The target is a GCN5-related N-acetyltransferase.

Target sequence: MSNPLPQPFQFVTPRLILRPFEDRDRAPFIAMNLDPEVMQFFAAPFTPERSEESIARYHRQLLRDGFTFLTAEHAQTGAYVGIVGMQVMSTIVPNLPQPAVEIGWRLTRAAHGHGYATEAARAFVGHAFNTLHLPELVAITATSNQPSRHVMEKLGMTHRPELTFNHPMVPADHPHNQHVLYSLQNPNAEEAPCA

Starting nanobody binder, numbered sequentially along the chain: AVQLQASGGGFVQPGGSLRLSCAASGFIFRLYGMGWFRQAPGKEREFVSAIDRSGGTTYYADSVKGRFTISRDNSKNTVYLQMNSLRAEDTATYYCAALNILSSKRVRIYYWGQGTQVTVSS

Co-folded model of the target and the binder:
């Protein structure tokens, strides 16, 4: 059995509260996932039904794994900022040892350009390595998604060109089919020969 | 707190068998590769075997290939080393480790267990 559902589980950063999904987040989450600018690097925006499926999945992941995507809320205004978090990857990346833990974010249009994704993701990196004792994190995105790649670089993640892949859930001829992978190793380790 | 507790060592005659177990807690076991190392008195700790997080890829030192089998059970947070056809030179303290396999030749080790003694004597 993984860790129990944390209540009140949350991270606090200088500008953000990161907390589990609450019912008040439903409407802005659905609206964010319908926004074509926010969803521009996906094959299509999410239907409300697919957004509901995501909410249910985040709840199951939190119970099973002790981590998932969290709601990001502006600490001073209470504004919905988006989601930031980690999950065990469902996507199969050729030559990536499985299971792997991915870190990711999706912010509302209004929240772009303020450094919120980097700020929130840094808190998650700290949690992943110092509390959950994860060996590494990965992040994947469409090759064309320069804003997200920039966040990955700010987190100190390393681009892994040998793990570039075609995303199985995106049509093969779609301009966002090709994805890149970045990784970040937990620094508390030593290397040794084997063989 | 991270713990790796190795057990199953003991005294055995040459040609005999032992099965080592290493029970893990304090971290998410299924996200790590696991390995076994050993250290004889007066010698450096040396690699014995490793298994990736999925259990699909295994590695062995040349000196143990064909005699030792590494396996894991993610439901029990446990890695095993089945040691057959034991020889005097296998005498050592055996340590399990939580690790990532970087290549066929390199691993990155995050946590070490306490050792269990294996003594092979005629």
């Amino acid at each position: 059995m993984s860790n129990p559902l944390p209540q009140p589980f949350q991270f606090v950063t200088p500008r953000l509260i990161l907390r589990p999904f609450e019912d008040r987040d439903r409407a802005p989450f659905i609206a964010m996932n319908l926004d074509p600018e926010v969803m521009q690097f996906f094959a299509a925006p999410f239907t409300p039904e697919r957004s509901e499926e995501s909410i249910a999945r985040y709840h199951r992941q939190l119970l099973r794994d002790g981590f998932t995507f969290l709601t990001a809320e502006h600490a001073q205004t209470g504004a919905y900022v988006g989601i930031v978090g980690m999950q065990v990857m469902s996507t199969i990346v050729p030559n990536l040892p499985q299971p792997a833990v991915e870190i990711g974010w999706r912010l509302t249009r209004a929240a772009h350009g303020h450094g919120y994704a980097t700020e929130a993701a840094r808190a998650f990196v700290g949690h992943a390595f110092n509390t959950l004792h994860l060996p590494e994190l990965v992040a994947i995105t469409a090759t064309s998604n320069q804003p997200s790649r920039h966040v990955m670089e700010k987190l100190g993640m390393t681009h892994r060109p040998e793990l570039t892949f075609n995303h199985p859930m995106v049509p093969a001829d779609h301009p966002h089919n090709q994805h890149v992978l970045y990784s970040l190793q937990n620094p508390n380790a030593e290397e040794a020969p084997c063989a | 707190a991270v713990q790796l507790q190795a057990s199953g060592g003991g005294f055995v005659q040459p040609g005999g068998s032992l099965r080592l177990s290493c029970a893990a807690s304090g971290f998410i076991f299924r996200l790590y590769g696991m390995g076994w190392f050993r250290q004889a008195p007066g010698k450096e700790r040396e690699f014995v075997s490793a298994i990736d997080r999925s259990g699909g890829t295994t590695y062995y030192a040349d000196s143990v290939k064909g005699r030792f089998t590494i396996s894991r059970d993610n439901s029990k947070n446990t890695v095993y080393l089945q040691m057959n056809s034991l020889r005097a030179e296998d005498t050592a303290t055996y340590y399990c480790a939580a690790l990532n396999i970087l290549s066929s030749k390199r691993v990155r080790i995050y946590y070490w267990g306490q050792g269990t003694q294996v003594t092979v004597s005629s």

All structures and effects described here come from computation, and none has been measured in an experiment.

## Mutant 1: R30Y

What does R30Y, in the binder's CDR1, do to the starting design?

Predicted affinity is essentially unchanged, so the starting design remains the incumbent, the best so far. R30 forms a salt bridge with target D65 but also sits near the like charge of target R64. Tyrosine gives up both the attraction and the repulsion and rests against target P99, while binder Y32 loses contact with target L134. These changes may roughly cancel.

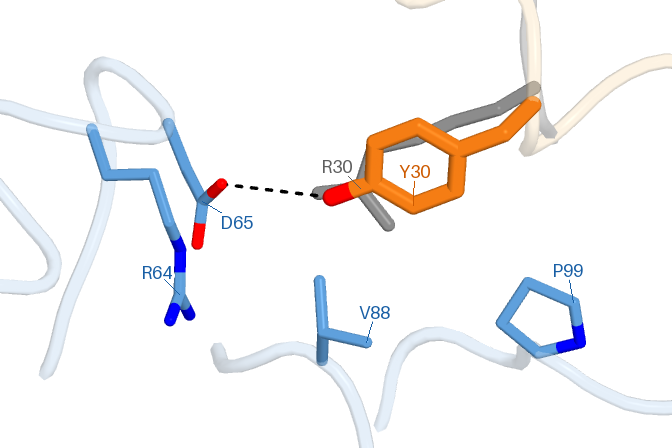
R30Y with target R64, D65, V88 and P99, showing the old side chain in gray, the new one in orange and the target residues in blue. Dashes in these pictures mark polar contacts in a single prediction; the description keeps to bonds found in a majority of the models.

## Mutant 2: Y110R

How does the binder fare with Y110R in CDR3?

The predicted loss is large. Y110 lies against target P135, N186, N188 and A189, and hydrogen bonds to target Q185 and the P135 backbone. With arginine, the binder cannot be placed reliably, so its new contacts are unknown. A long, charged side chain probably suits this uncharged patch poorly.

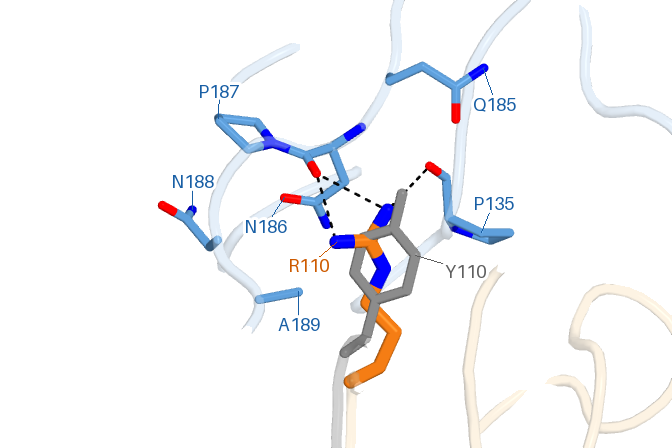
Y110R with target P135, Q185, N186, P187, N188 and A189.

## Mutant 3: R30I

What happens when R30I puts a branched hydrophobic residue in CDR1?

Predicted affinity is higher, and this mutant becomes the incumbent. Isoleucine trades the charge interactions with target R64 and D65 for contact with target P99, whose ring is a natural nonpolar partner. Binder Y32 stops packing against target H133 and L134. Tyrosine also removes the charge and reaches P99 without a gain, so isoleucine's compact shape may matter, though the contacts do not settle this.

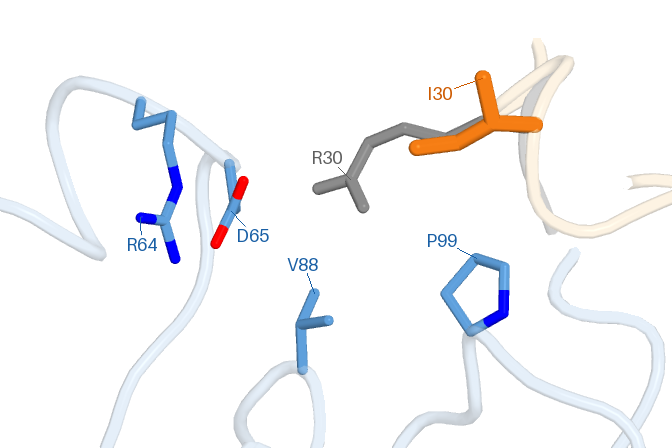
R30I beside target R64, D65, V88 and P99.

## Mutant 4: Y110E

What comes of a negative charge in CDR3, with Y110E?

This mutant is far inferior by the score. In the incumbent, Y110 hydrogen bonds to the backbone of target P135 and touches target P135, N186 and A189. Glutamate yields no trustworthy model of the complex. Since both charges fare badly here, the cost of partly burying a charge is a plausible common cause.

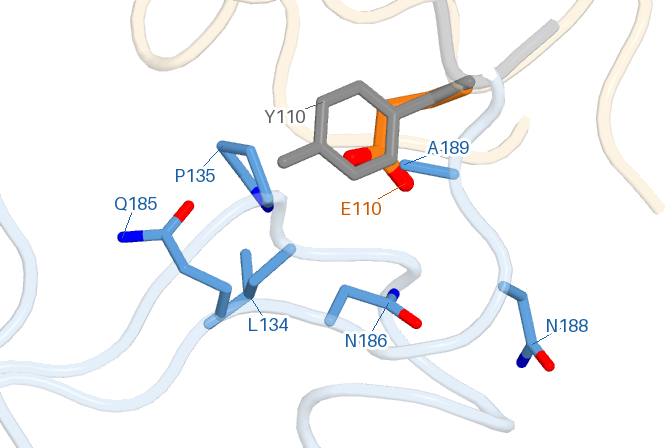
Y110E with target L134, P135, Q185, N186, N188 and A189.

## Mutant 5: N100R

How does the CDR3 substitution N100R compare with the incumbent?

The two are about level by the score, and the substitution is not kept. Binder N100 only grazes target P135, E136 and Q185. Arginine reaches P135 and E136 and forms a salt bridge with the latter. The cost of stripping water from the charges and ordering a flexible side chain may offset these contacts.

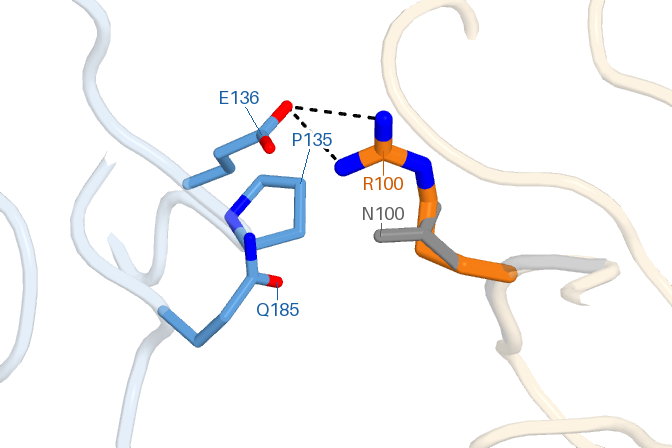
N100R near target P135, E136 and Q185.

## Mutant 6: R53H

What is the effect of R53H in the binder's CDR2?

The predicted effect is strongly negative. R53 runs along target P97, Q98 and P99 and hydrogen bonds to the P99 backbone. No dependable binding arrangement emerges with histidine. Being shorter and mostly neutral, it probably cannot reproduce arginine's reach along this loop.

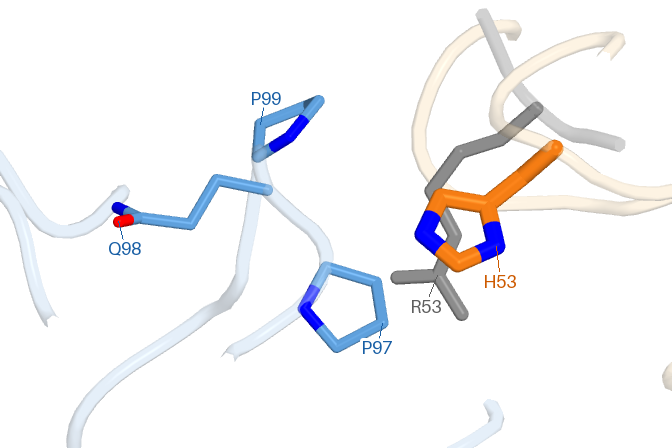
R53H beside target P97, Q98 and P99.

## Mutant 7: Y110L

And if Y110L places an aliphatic side chain in CDR3?

Predicted affinity is lower, so tyrosine stays. Leucine preserves the contacts with target P135, N186 and A189, but its side chain cannot hydrogen bond to the P135 backbone. Elsewhere, binder Y32 regains contact with target L134, and binder W112 stops packing against target E190. Nonpolar contact alone seems a poor match for this partly polar site.

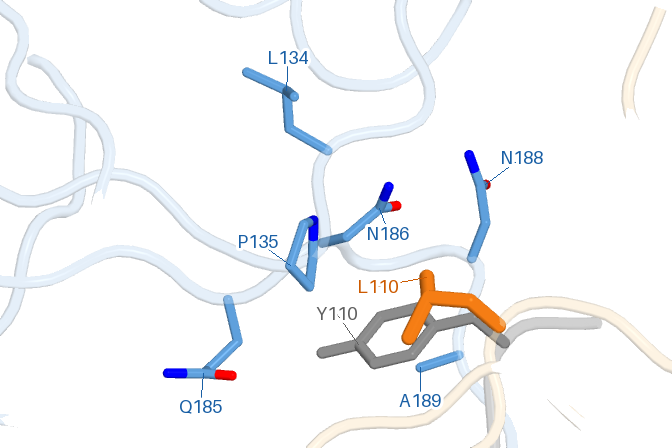
Y110L among target L134, P135, Q185, N186, N188 and A189.

## Mutant 8: Y32R

How does the design respond to Y32R in CDR1?

The result is a large predicted loss. Binder Y32 leans on target P135 and hydrogen bonds to the backbone of target H133. The mutant's placement is too uncertain for its contacts to be read. Arginine can also donate hydrogen bonds, so the missing feature may be the rigid aromatic ring, which stacks well on proline.

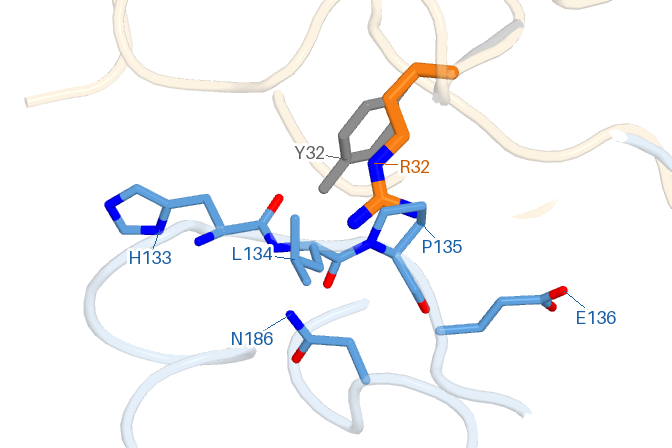
Y32R laid onto the earlier design's pose, with target H133, L134, P135, E136 and N186.

## Mutant 9: K105Y

What follows from K105Y in the binder's CDR3?

The mutant is inferior by the score and is set aside. Lysine and tyrosine make the same main-chain hydrogen bond with target C194, so the contacts leave the loss unexplained. One possibility is that a positive charge helps near this acidic stretch of the target, which includes E190 and E191.

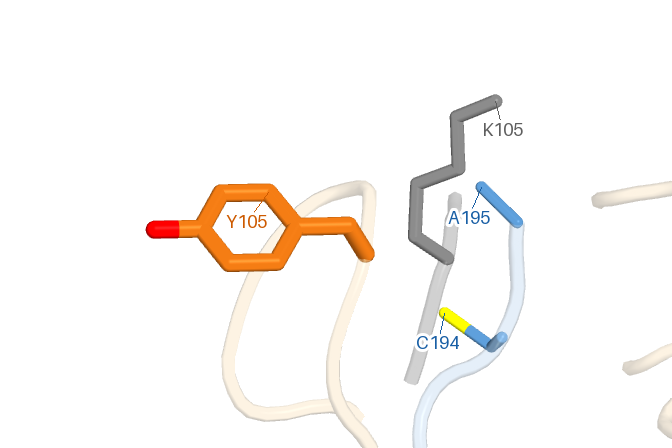
K105Y with target C194 and A195.

## Mutant 10: F27T

What does shrinking a CDR1 side chain with F27T do?

The predicted effect is neutral, and the incumbent stands. Neither residue holds a steady contact with the target, but other contacts shift. Binder I28 meets target D65, and binder Y111 hydrogen bonds to the backbone of target L132. Meanwhile, binder R53 loses its packing against target Q98 and P99, and binder Y110 its hydrogen bond to target P135. The shifts appear to balance.

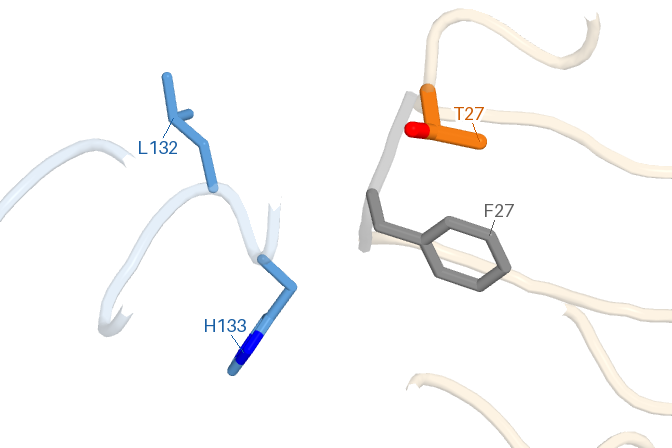
F27T with target L132 and H133.

## Mutant 11: I109K

Where does I109K, in CDR3, leave the design?

Predicted affinity is much lower. Binder I109 pairs with target E190 through a backbone hydrogen bond, and with lysine no reliable complex is found. A positive charge might look attractive next to a glutamate, but the existing bond belongs to the main chain. Beta-branched isoleucine favors an extended backbone and may hold this segment in shape for pairing.

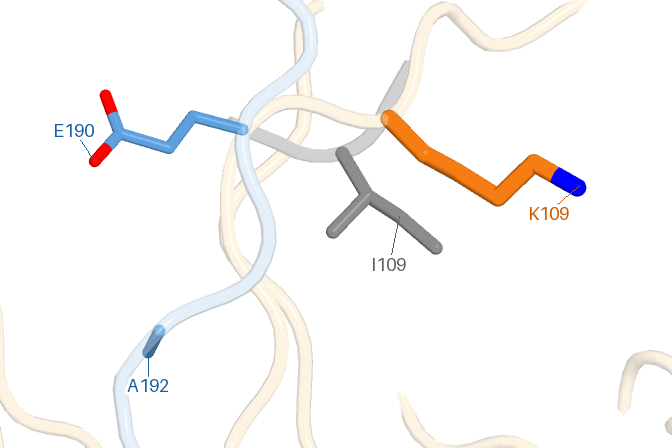
I109K near target E190 and A192.

## Mutant 12: N100L

What happens when N100L replaces a polar CDR3 residue with a nonpolar one?

There is a predicted gain, and N100L joins R30I in the incumbent. Where asparagine hardly reaches the target, leucine settles against target P135 and E136. Binder K105 also gains contact with target A195, and binder Y110 with target N188. Arginine at binder position 100 reaches the same two residues without benefit, which suggests that this space is best filled by a shorter, uncharged side chain.

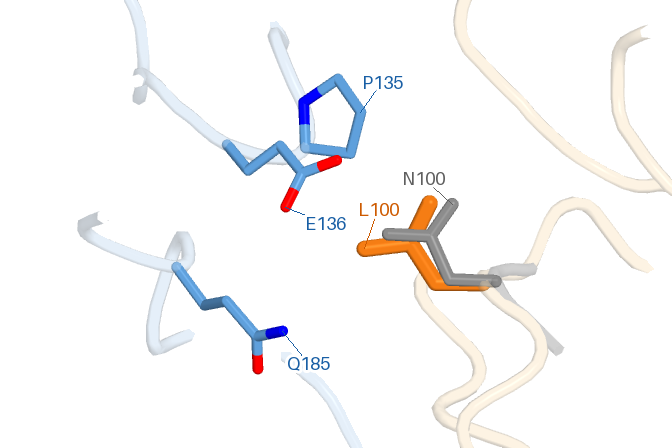
N100L beside target P135, E136 and Q185.

## Mutant 13: V107I

What does one extra carbon in CDR3, through V107I, do?

Predicted affinity stays about the same, and valine is retained. Isoleucine keeps the backbone hydrogen bond and packing with target A192, which binder F37 and I109 now touch too. However, target C194 loses its contacts with binder residues 107 and F47 and its backbone bond with binder K105. Binder L102 also parts from target E191. Contact seems to be redistributed with no net benefit.

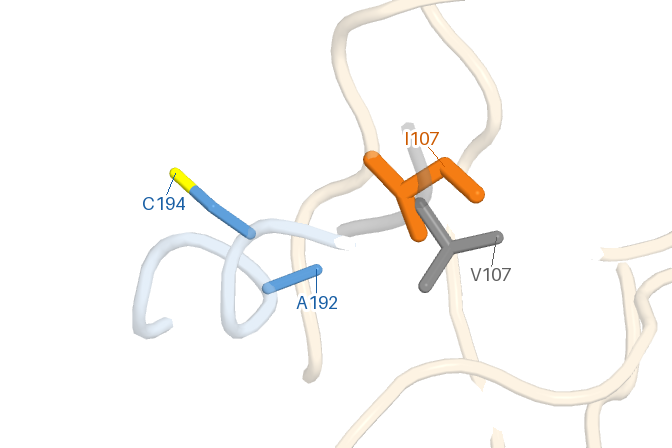
V107I with target A192 and C194.

## Mutant 14: Y110T

How does a small polar residue fare in CDR3, with Y110T?

This mutant is superior by the score, making the incumbent R30I/N100L/Y110T. Before the substitution, tyrosine touches target P135, N186, N188 and A189 and hydrogen bonds to the backbones of P135 and N186. Threonine packs only against N186, but its own backbone hydrogen bonds to target N188.

A small, uncharged, beta-branched residue may let the main chain settle against the target in a way that arginine, glutamate and leucine do not. Those three mutants lack N100L, however, so the comparison is imperfect.

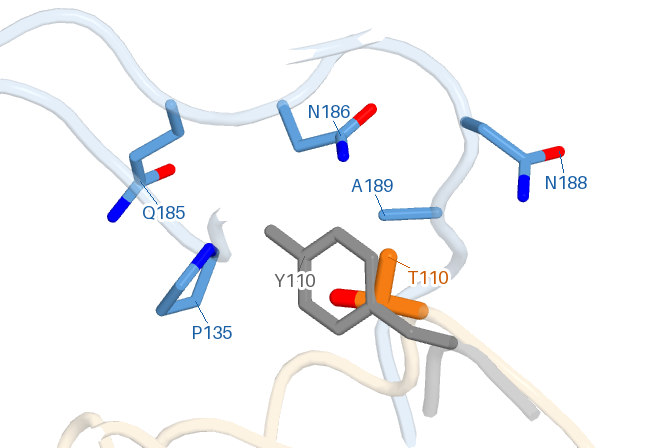
Y110T with target P135, Q185, N186, N188 and A189.

## Mutant 15: S104P

What is the effect of introducing proline into CDR3 with S104P?

There is no clear predicted change, so serine stays. Both residues merely brush target C194 and A195, although binder R108 gains a salt bridge with target E191 in the mutant. This peripheral position seems to tolerate proline's restricted backbone without profiting from it.

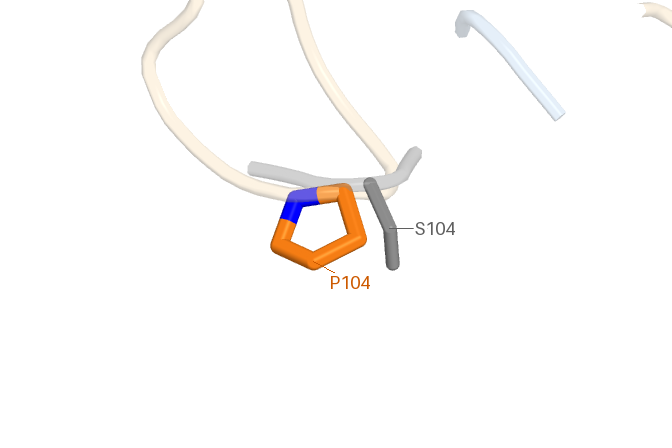
S104P, with no target residue close enough to be drawn.

## Mutant 16: L102V

What comes of shortening a CDR3 side chain with L102V?

The predicted effect is positive, and the substitution is kept. Leucine presses against target E191, whereas valine scarcely reaches it, and binder R108 now forms a salt bridge with that glutamate. In exchange, R108 loses its hydrogen bond to the backbone of target N186, and binder I109 and W112 no longer pack against target E190.

Removing nonpolar bulk from beside a charge may help. The same salt bridge appears with S104P without a gain, so it is unlikely to be the whole explanation.

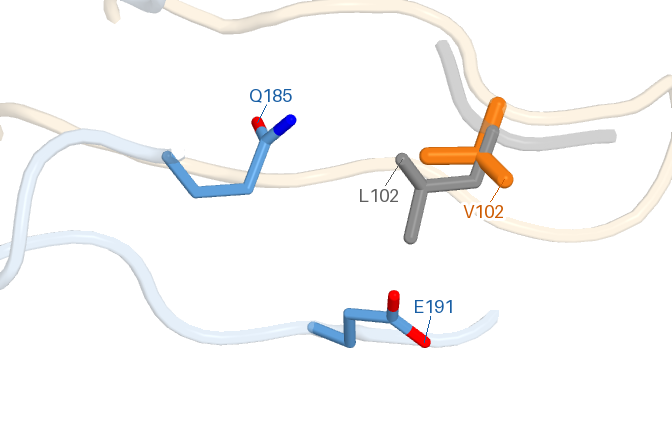
L102V near target Q185 and E191.

## The resulting design

Which design is best overall?

It is R30I/N100L/L102V/Y110T, which is far superior to the starting design by the score and has a confidently predicted interface.

Final sequence: AVQLQASGGGFVQPGGSLRLSCAASGFIFILYGMGWFRQAPGKEREFVSAIDRSGGTTYYADSVKGRFTISRDNSKNTVYLQMNSLRAEDTATYYCAALLIVSSKRVRITYWGQGTQVTVSS

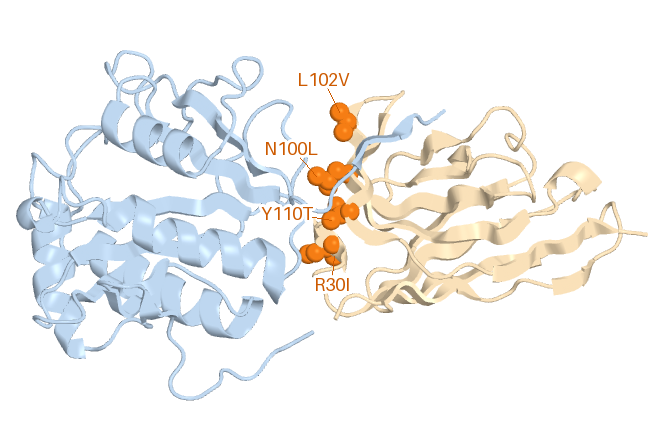
The whole final complex, with the target in pale blue, the binder in pale orange and the side chains that differ from the start as orange spheres.

What does this target want from a binder?

The predictions favor a CDR3 that pairs with the target's C-terminal stretch, with the backbones of binder K105, V107 and I109 bonded to target C194, A192 and E190. Binder R106 and R108 supply positive charges for target E191, and binder Y111 engages target H133. From the framework, V2, F47 and W112 meet target H133, C194 and E190, respectively.

In the other loops, the models favor hydrophobic I28 and L31 against target F67, P99, V101 and P135, aromatic Y32 against target P135, and the long R53 side chain along target P97 to P99. They also prefer aliphatic residues at binder positions 30 and 100, valine over leucine at 102, and small, polar threonine at 110.

They disfavor either charge or leucine at binder position 110, along with Y32R, R53H, K105Y and I109K. An added salt bridge does not by itself raise predicted affinity, and the predicted gains all come from uncharged side chains of modest size.